# Mutating a nanobody against a BrnT family toxin

The target is a bacterial BrnT family toxin.

Target sequence: MKYTWDTEKNAANLKRHKIAFEDAKRIFENPTVEKIDNRFDYGEVRVYAIGLVNGLEITVIYTDRANNERRIISAWRSEPHERRTYWKNLED

Starting nanobody, numbered sequentially along the chain: QLQLVESGGGLVQAGGSMRLSCAASGTISNYEIGWHRQAPGKQRELVAKIVGSYVLEDDSVKGRFTISRDNTKNTVYLQMNSLKVEDTAVYYCAAVNITEFSPKYWGQGTQVTVSS

All structures and outcomes here are predictions from a structural model, plausible but not verified by experiment.

## 1. V96D and S102G

In the binder's CDR3 loop, V96 rests against target E34, K35 and I36, while S102 forms a backbone-to-backbone hydrogen bond with target E34. What happens when they become aspartate and glycine?

Result: The modelled interface deteriorates sharply, and the mutant has no reliable placement on the target. Aspartate may be repelled by target E34, and glycine may loosen the loop, but their effects cannot be separated here. The starting design remains the current lead.

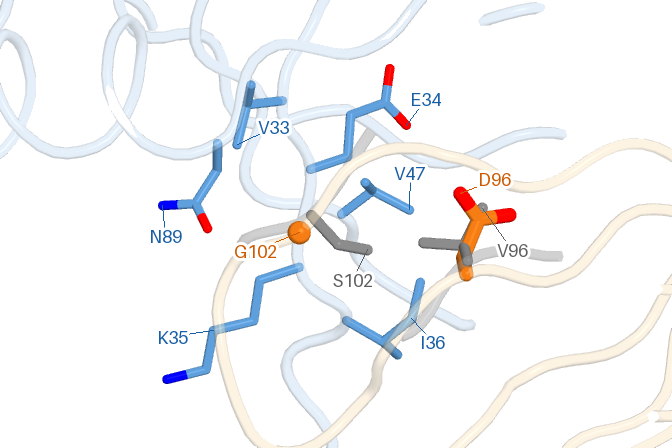
V96D and S102G near target E34, K35 and I36, with old side chains in gray, new ones in orange and target residues in blue. These views use one predicted model apiece and draw its polar contacts as dashes; the text counts only contacts that most of the models share.

## 2. V96S

Can a small, uncharged serine take over binder V96's contacts with target E34, K35 and I36?

Result: No, the modelled interface deteriorates badly, leaving no convincing bound arrangement. Valine's branched, nonpolar side chain probably supplies packing against this target strand that serine cannot.

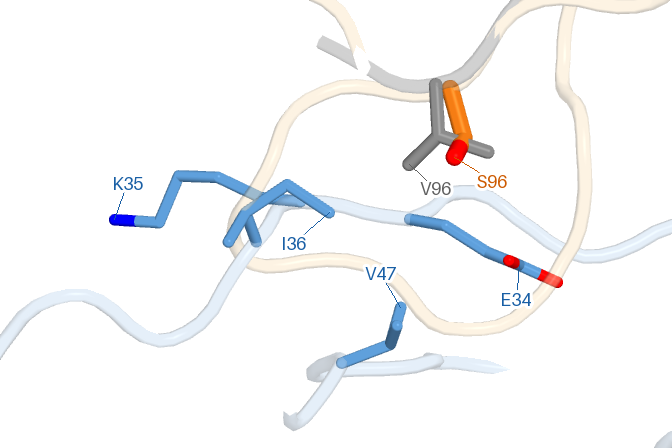
V96S overlaid on the earlier design's pose, beside target E34, K35, I36 and V47.

## 3. F101R

The binder's F101, also in CDR3, nestles among target V33, E34, K35, Y48, I50 and T85. How does arginine fare there?

Result: There is a large deterioration in the modelled interface, and the binder's position becomes uncertain. The likely problem is placing a positive charge in a largely nonpolar patch bordered by target K35.

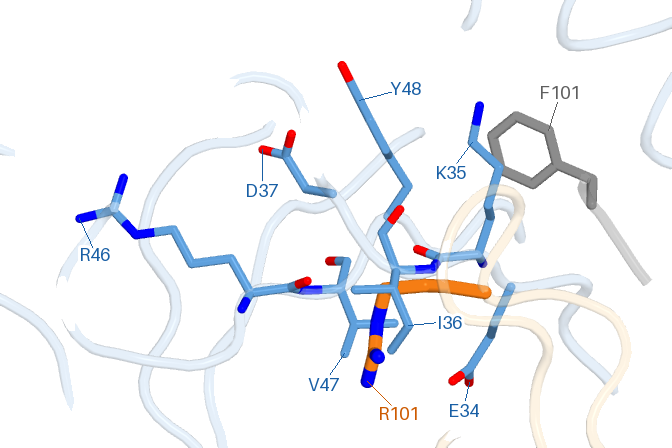
F101R overlaid on the earlier design's pose, near target E34, K35, I36 and Y48.

## 4. E100R

Next door in CDR3, binder E100 only grazes target E34 and K35. What does reversing its charge do?

Result: The modelled interface improves, and this mutant becomes the current lead. R100 makes a hydrogen bond to target N89. That bond may explain the gain, as may the removal of a negative charge near target E34.

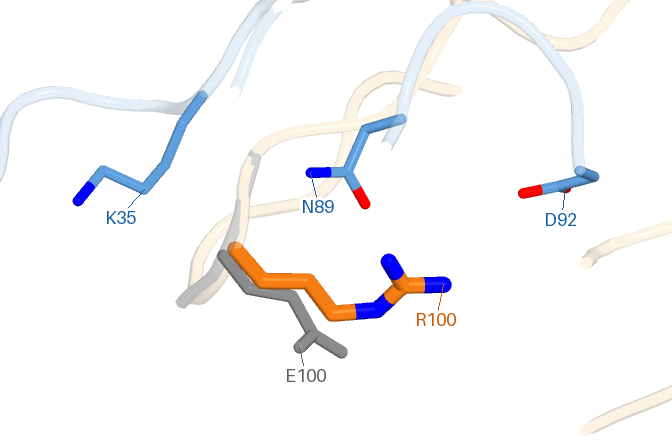
E100R with target K35, N89 and D92.

## 5. V55I, E57Y and S102L

In the binder's CDR2, V55 has no lasting contact and E57 just brushes target A66. In CDR3, S102 pairs its backbone with target E34. Do larger side chains at these sites matter?

Result: The modelled interface is essentially unchanged, so the mutations are not kept. L102 preserves the backbone bond and touches target N89. Binder I98 and F101 gain backbone hydrogen bonds to target I36 and N89, respectively, while binder L56 loses contact with target D64. Extra contacts do not always add up to a better design.

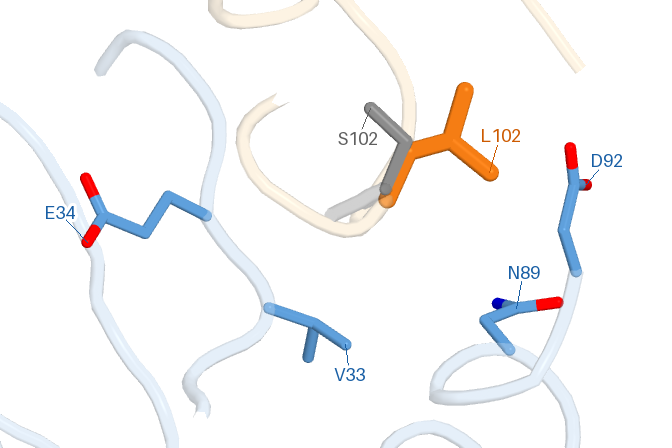
S102L with target V33, E34, N89 and D92.

## 6. E32V, I98L and P103I

Binder E32 in CDR1 and I98 in CDR3 both lean on target I36, and binder P103 lies against target N89 and L90. What if they become valine, leucine and isoleucine?

Result: The modelled interface deteriorates severely, with no dependable docking. Losing proline's rigidity could disturb the shape of CDR3, although any of these mutations might be responsible.

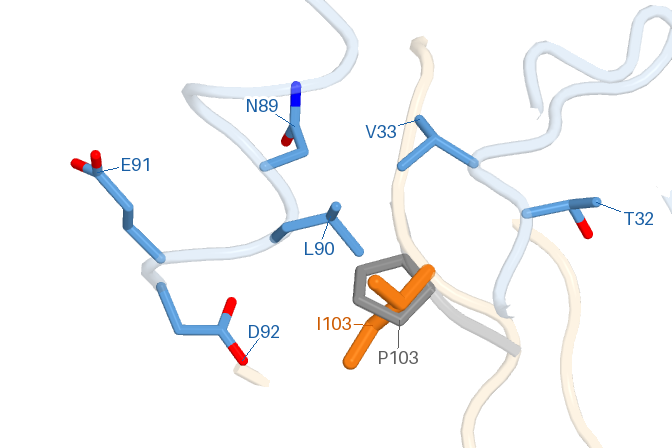
P103I near target T32, V33, N89 and L90.

## 7. N97E

N97 in the binder's CDR3 bonds to target I36, backbone to backbone. Does it matter if its side chain becomes glutamate?

Result: It does, as the modelled interface deteriorates steeply. The backbone bond survives, so the contacts do not explain the loss. A longer, charged side chain may suit the loop's bound shape poorly.

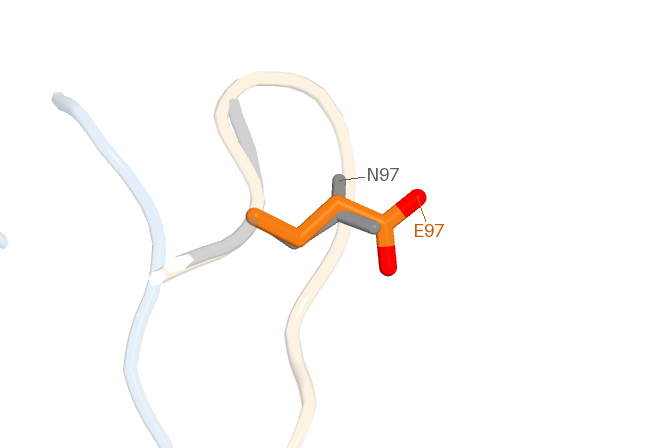
N97E, with no target residue close enough to be drawn.

## 8. Y54F

Binder Y54 in CDR2 sits against target V45. What follows from removing its hydroxyl group?

Result: The modelled interface holds steady, and the current lead keeps its tyrosine. F54 still meets target V45, and binder L56 picks up a contact with target A66. The hydroxyl appears dispensable.

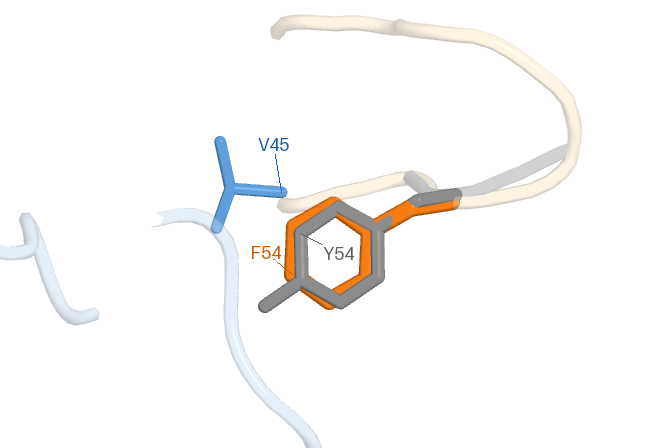
Y54F beside target V45.

## 9. Y54F and F101L

This mutant repeats Y54F beside target V45 and puts leucine in place of binder F101, which touches target V33, E34, K35, Y48, I50 and T85. Does position 101 need a ring?

Result: Apparently not, since the modelled interface stays about level. L101 reaches the same residues except target Y48, F54 adds target E44, and binder I98 gains a backbone bond with target I36. Nonpolar bulk seems to matter more than aromaticity at 101. Neither mutation is carried forward.

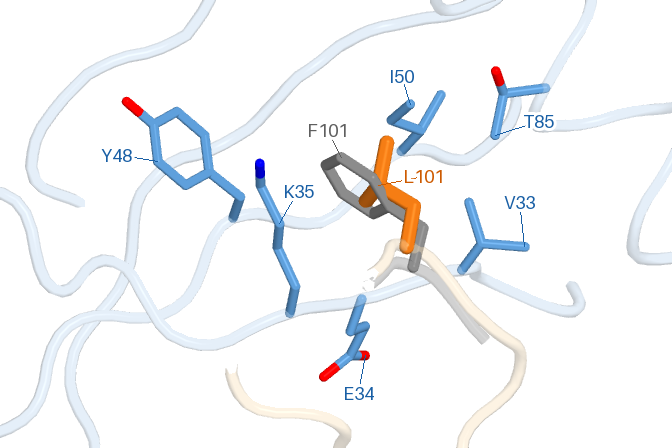
F101L among target V33, E34, K35, Y48, I50 and T85.

## 10. V51T, N97H and R100K

Binder V51 in CDR2 touches target V45. In CDR3, N97 pairs with the backbone of target I36, and R100 bonds to target N89. How do threonine, histidine and lysine compare?

Result: The modelled interface deteriorates. T51 and H97 retain the old contacts, and binder I98 gains a backbone bond with target I36, but K100 loses the N89 bond and merely skims target E34 and K35. That loss is a plausible cause, though the other mutations may contribute.

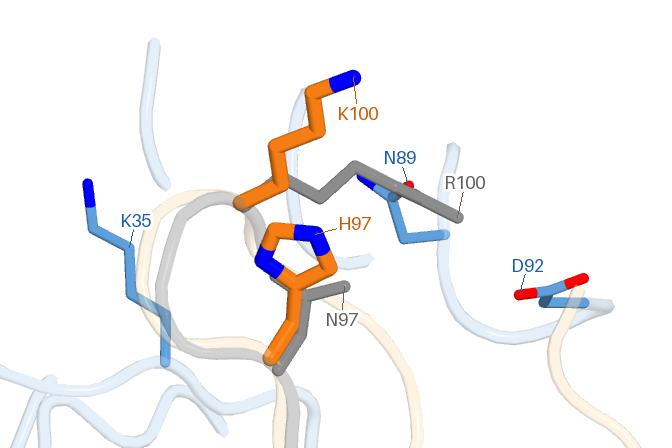
N97H and R100K with target K35, N89 and D92.

## 11. V96S, R100K and K104G

In the current lead's CDR3, V96 contacts target E34 and I36, R100 bonds to target N89, and K104 sits near the similarly charged target R70. What is the net effect of changing them together?

Result: On balance, the modelled interface deteriorates. S96 and G104 make no consistent target contact, and K100 again lacks the N89 bond. Any relief from removing K104's charge seems to be outweighed.

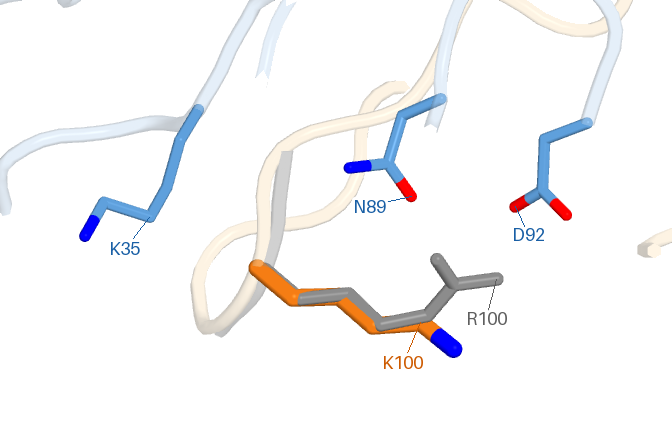
R100K with target K35, N89 and D92.

## 12. E32M and I98T

Binder E32 in CDR1 and I98 in CDR3 share target I36 as a packing partner. What do methionine and threonine make of this site?

Result: This pair improves the modelled interface and joins E100R in the current lead. M32 spans target I36 and V45, while T98 keeps the I36 contact and adds a backbone hydrogen bond to target N38. Flexible, nonpolar methionine plausibly suits this greasy surface better than glutamate, but the credit cannot be divided between the mutations.

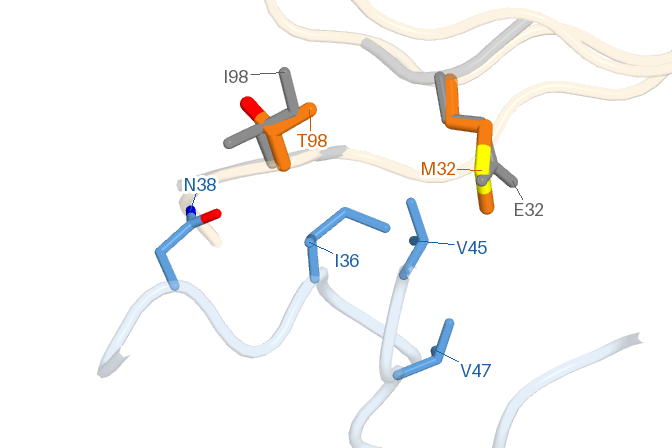
E32M and I98T with target I36, N38, V45 and V47.

## 13. N97S, S102L and K104V

Binder N97 and S102 hold CDR3 to target I36 and E34 through backbone bonds, while binder K104 remains close to target R70. What happens with serine, leucine and valine in their places?

Result: The modelled interface improves, and all three mutations enter the current lead. Both backbone bonds persist, and V104 now lies against target E34. Replacing charge repulsion with packing is a reasonable explanation, especially as S102L was part of a neutral mutant earlier, but no mutation is isolated here.

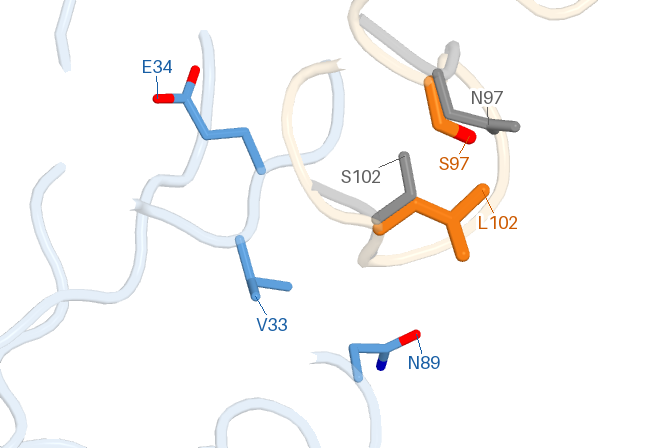
N97S and S102L with target V33, E34 and N89.

## 14. L56H and F101R

Binder L56 in CDR2 rests on target D64 and R65. Binder F101 fills the patch around target V33, Y48 and I50 and has a backbone hydrogen bond to target N89. Can histidine and arginine stand in?

Result: The modelled interface deteriorates drastically, and no trustworthy complex emerges. F101R did similar damage alone, so it is the likely culprit, and the effect of L56H is unknown.

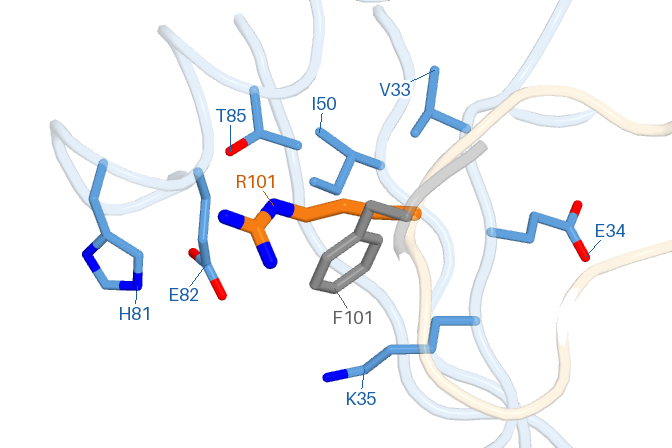
F101R overlaid on the earlier design's pose, near target V33, K35, I50 and T85.

## 15. Y54T and T98V

Binder Y54 contacts target V45, and binder T98 touches target I36 while making a backbone hydrogen bond to target N38. What if the first shrinks to threonine and the second becomes valine?

Result: Little changes in the quality of the modelled interface, and the current lead stands. T54 hardly reaches target V45, and V98 keeps the I36 contact without the N38 bond. Neither the ring nor that bond looks essential.

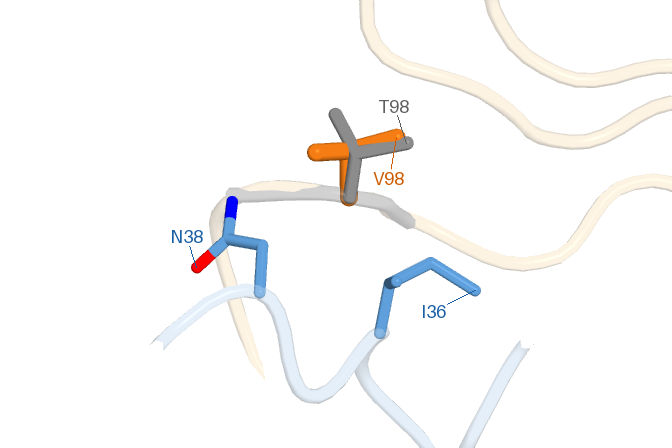
T98V with target I36 and N38.

## 16. S97W

Binder S97 meets target I36 through its backbone. Is there room for tryptophan at this CDR3 position?

Result: With tryptophan, the modelled interface deteriorates. The backbone bond remains and some contacts appear elsewhere, including binder V96 with target K35. However, the binder's framework loses hydrogen bonds from L46 to target N68 and from D59 to target N67. The bulky ring may shift how the whole nanobody sits.

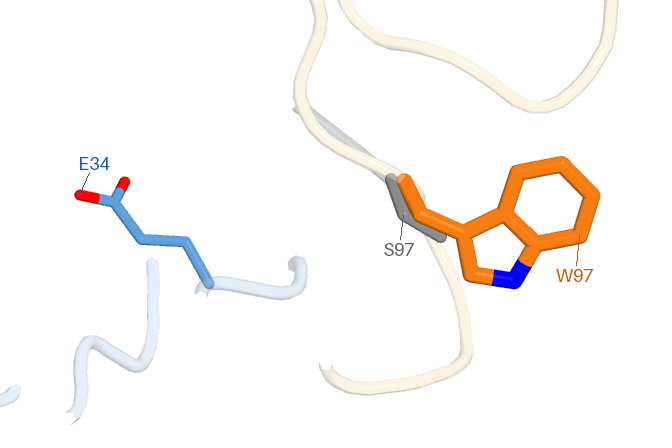
S97W with target E34.

## 17. F101D

Binder F101 still lies among target V33, E34, K35, Y48, I50 and T85. With a target lysine so close, how does a negative charge fare?

Result: The modelled interface deteriorates. D101 keeps its contacts with target K35 and T85 and the backbone bond to N89, but loses V33, E34, Y48 and I50. New binder contacts with target D64, A66 and N67 do not compensate. Aspartate is probably too short and polar to cover the patch.

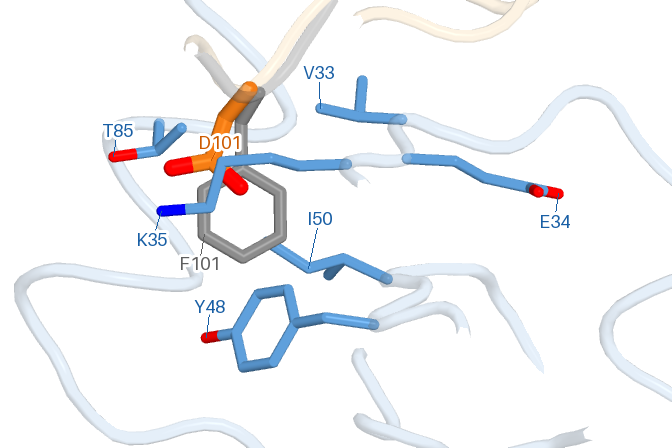
F101D among target V33, E34, K35, Y48, I50 and T85.

## 18. V55I

Binder V55 in CDR2 has no persistent partner on the target. Does lengthening it to isoleucine, with no other mutation, make a difference?

Result: The modelled interface is much the same, and the mutation is not adopted. I55 does not engage the target either, which probably explains the indifference.

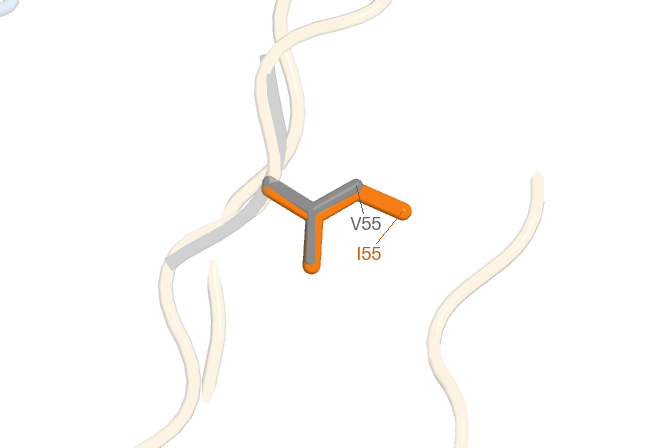
V55I, with no target residue near enough to be drawn.

## 19. M32Q

Binder M32 in CDR1 bridges target I36 and V45. What happens with glutamine, which is similar in length but polar?

Result: The modelled interface neither improves nor deteriorates appreciably, so methionine stays. Q32 keeps target I36 but loses V45, suggesting that the V45 contact is optional. If position 32 helped in mutant 12, shedding the negative charge may have mattered more than adding a nonpolar group.

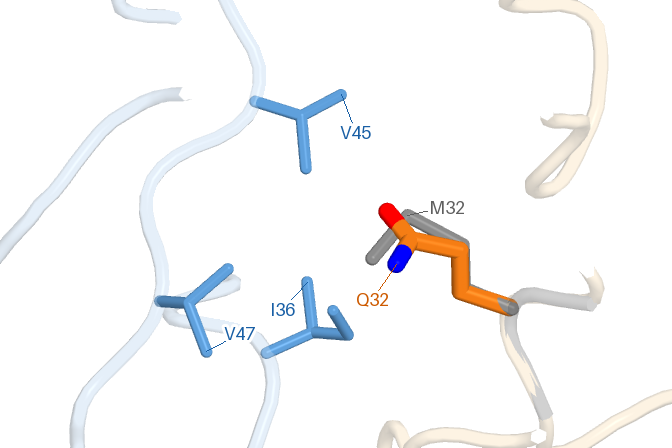
M32Q with target I36, V45 and V47.

## The final design

The best design is mutant 13, which carries E32M, N97S, I98T, E100R, S102L and K104V. Its modelled interface is greatly improved over the start and is predicted with confidence.

Final sequence: QLQLVESGGGLVQAGGSMRLSCAASGTISNYMIGWHRQAPGKQRELVAKIVGSYVLEDDSVKGRFTISRDNTKNTVYLQMNSLKVEDTAVYYCAAVSTTRFLPVYWGQGTQVTVSS

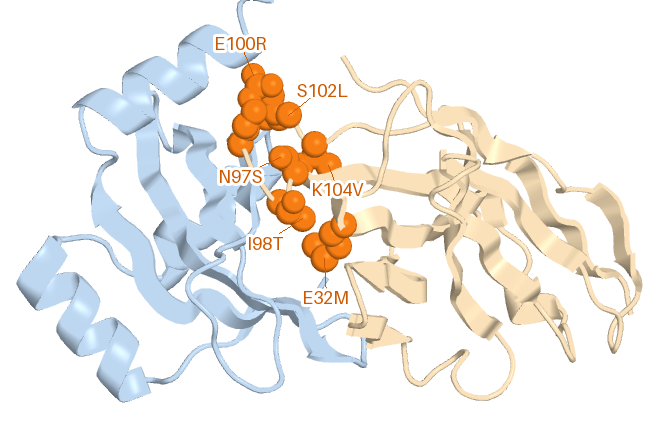
The final complex, with the target in pale blue, the binder in pale orange and side chains that differ from the start as orange spheres.

## What this target wants from a binder

The predictions favor a CDR3 that lies along the target's V33 to I36 strand, held by backbone hydrogen bonds from binder positions 97 and 102. Nonpolar side chains support this pairing: valine at 96, and phenylalanine at 101, where leucine also appears to serve. Position 97 seems to prefer a small, neutral residue such as serine or asparagine, whereas 102 accepts serine or leucine.

A second contact area surrounds target D64 to N68. Binder K49 forms a salt bridge with target D64, binder L56 packs alongside, and binder L46, D58 and D59 supply hydrogen bonds. These look worth preserving, although none is mutated alone.

Around these areas, the predictions favor arginine at binder position 100, though its bond to target N89 is not a steady feature of the final complex. They also favor methionine or glutamine at 32, threonine or valine at 98 and valine at 104, with the caveat that these gains come from combined mutations. Binder positions 54 and 55 tolerate the substitutions tried.

The changes to avoid in the binder are a charge of either sign at 101, a small polar residue at 96, and glutamate or a bulky ring at 97. A positive charge facing target R70 is probably best left out too.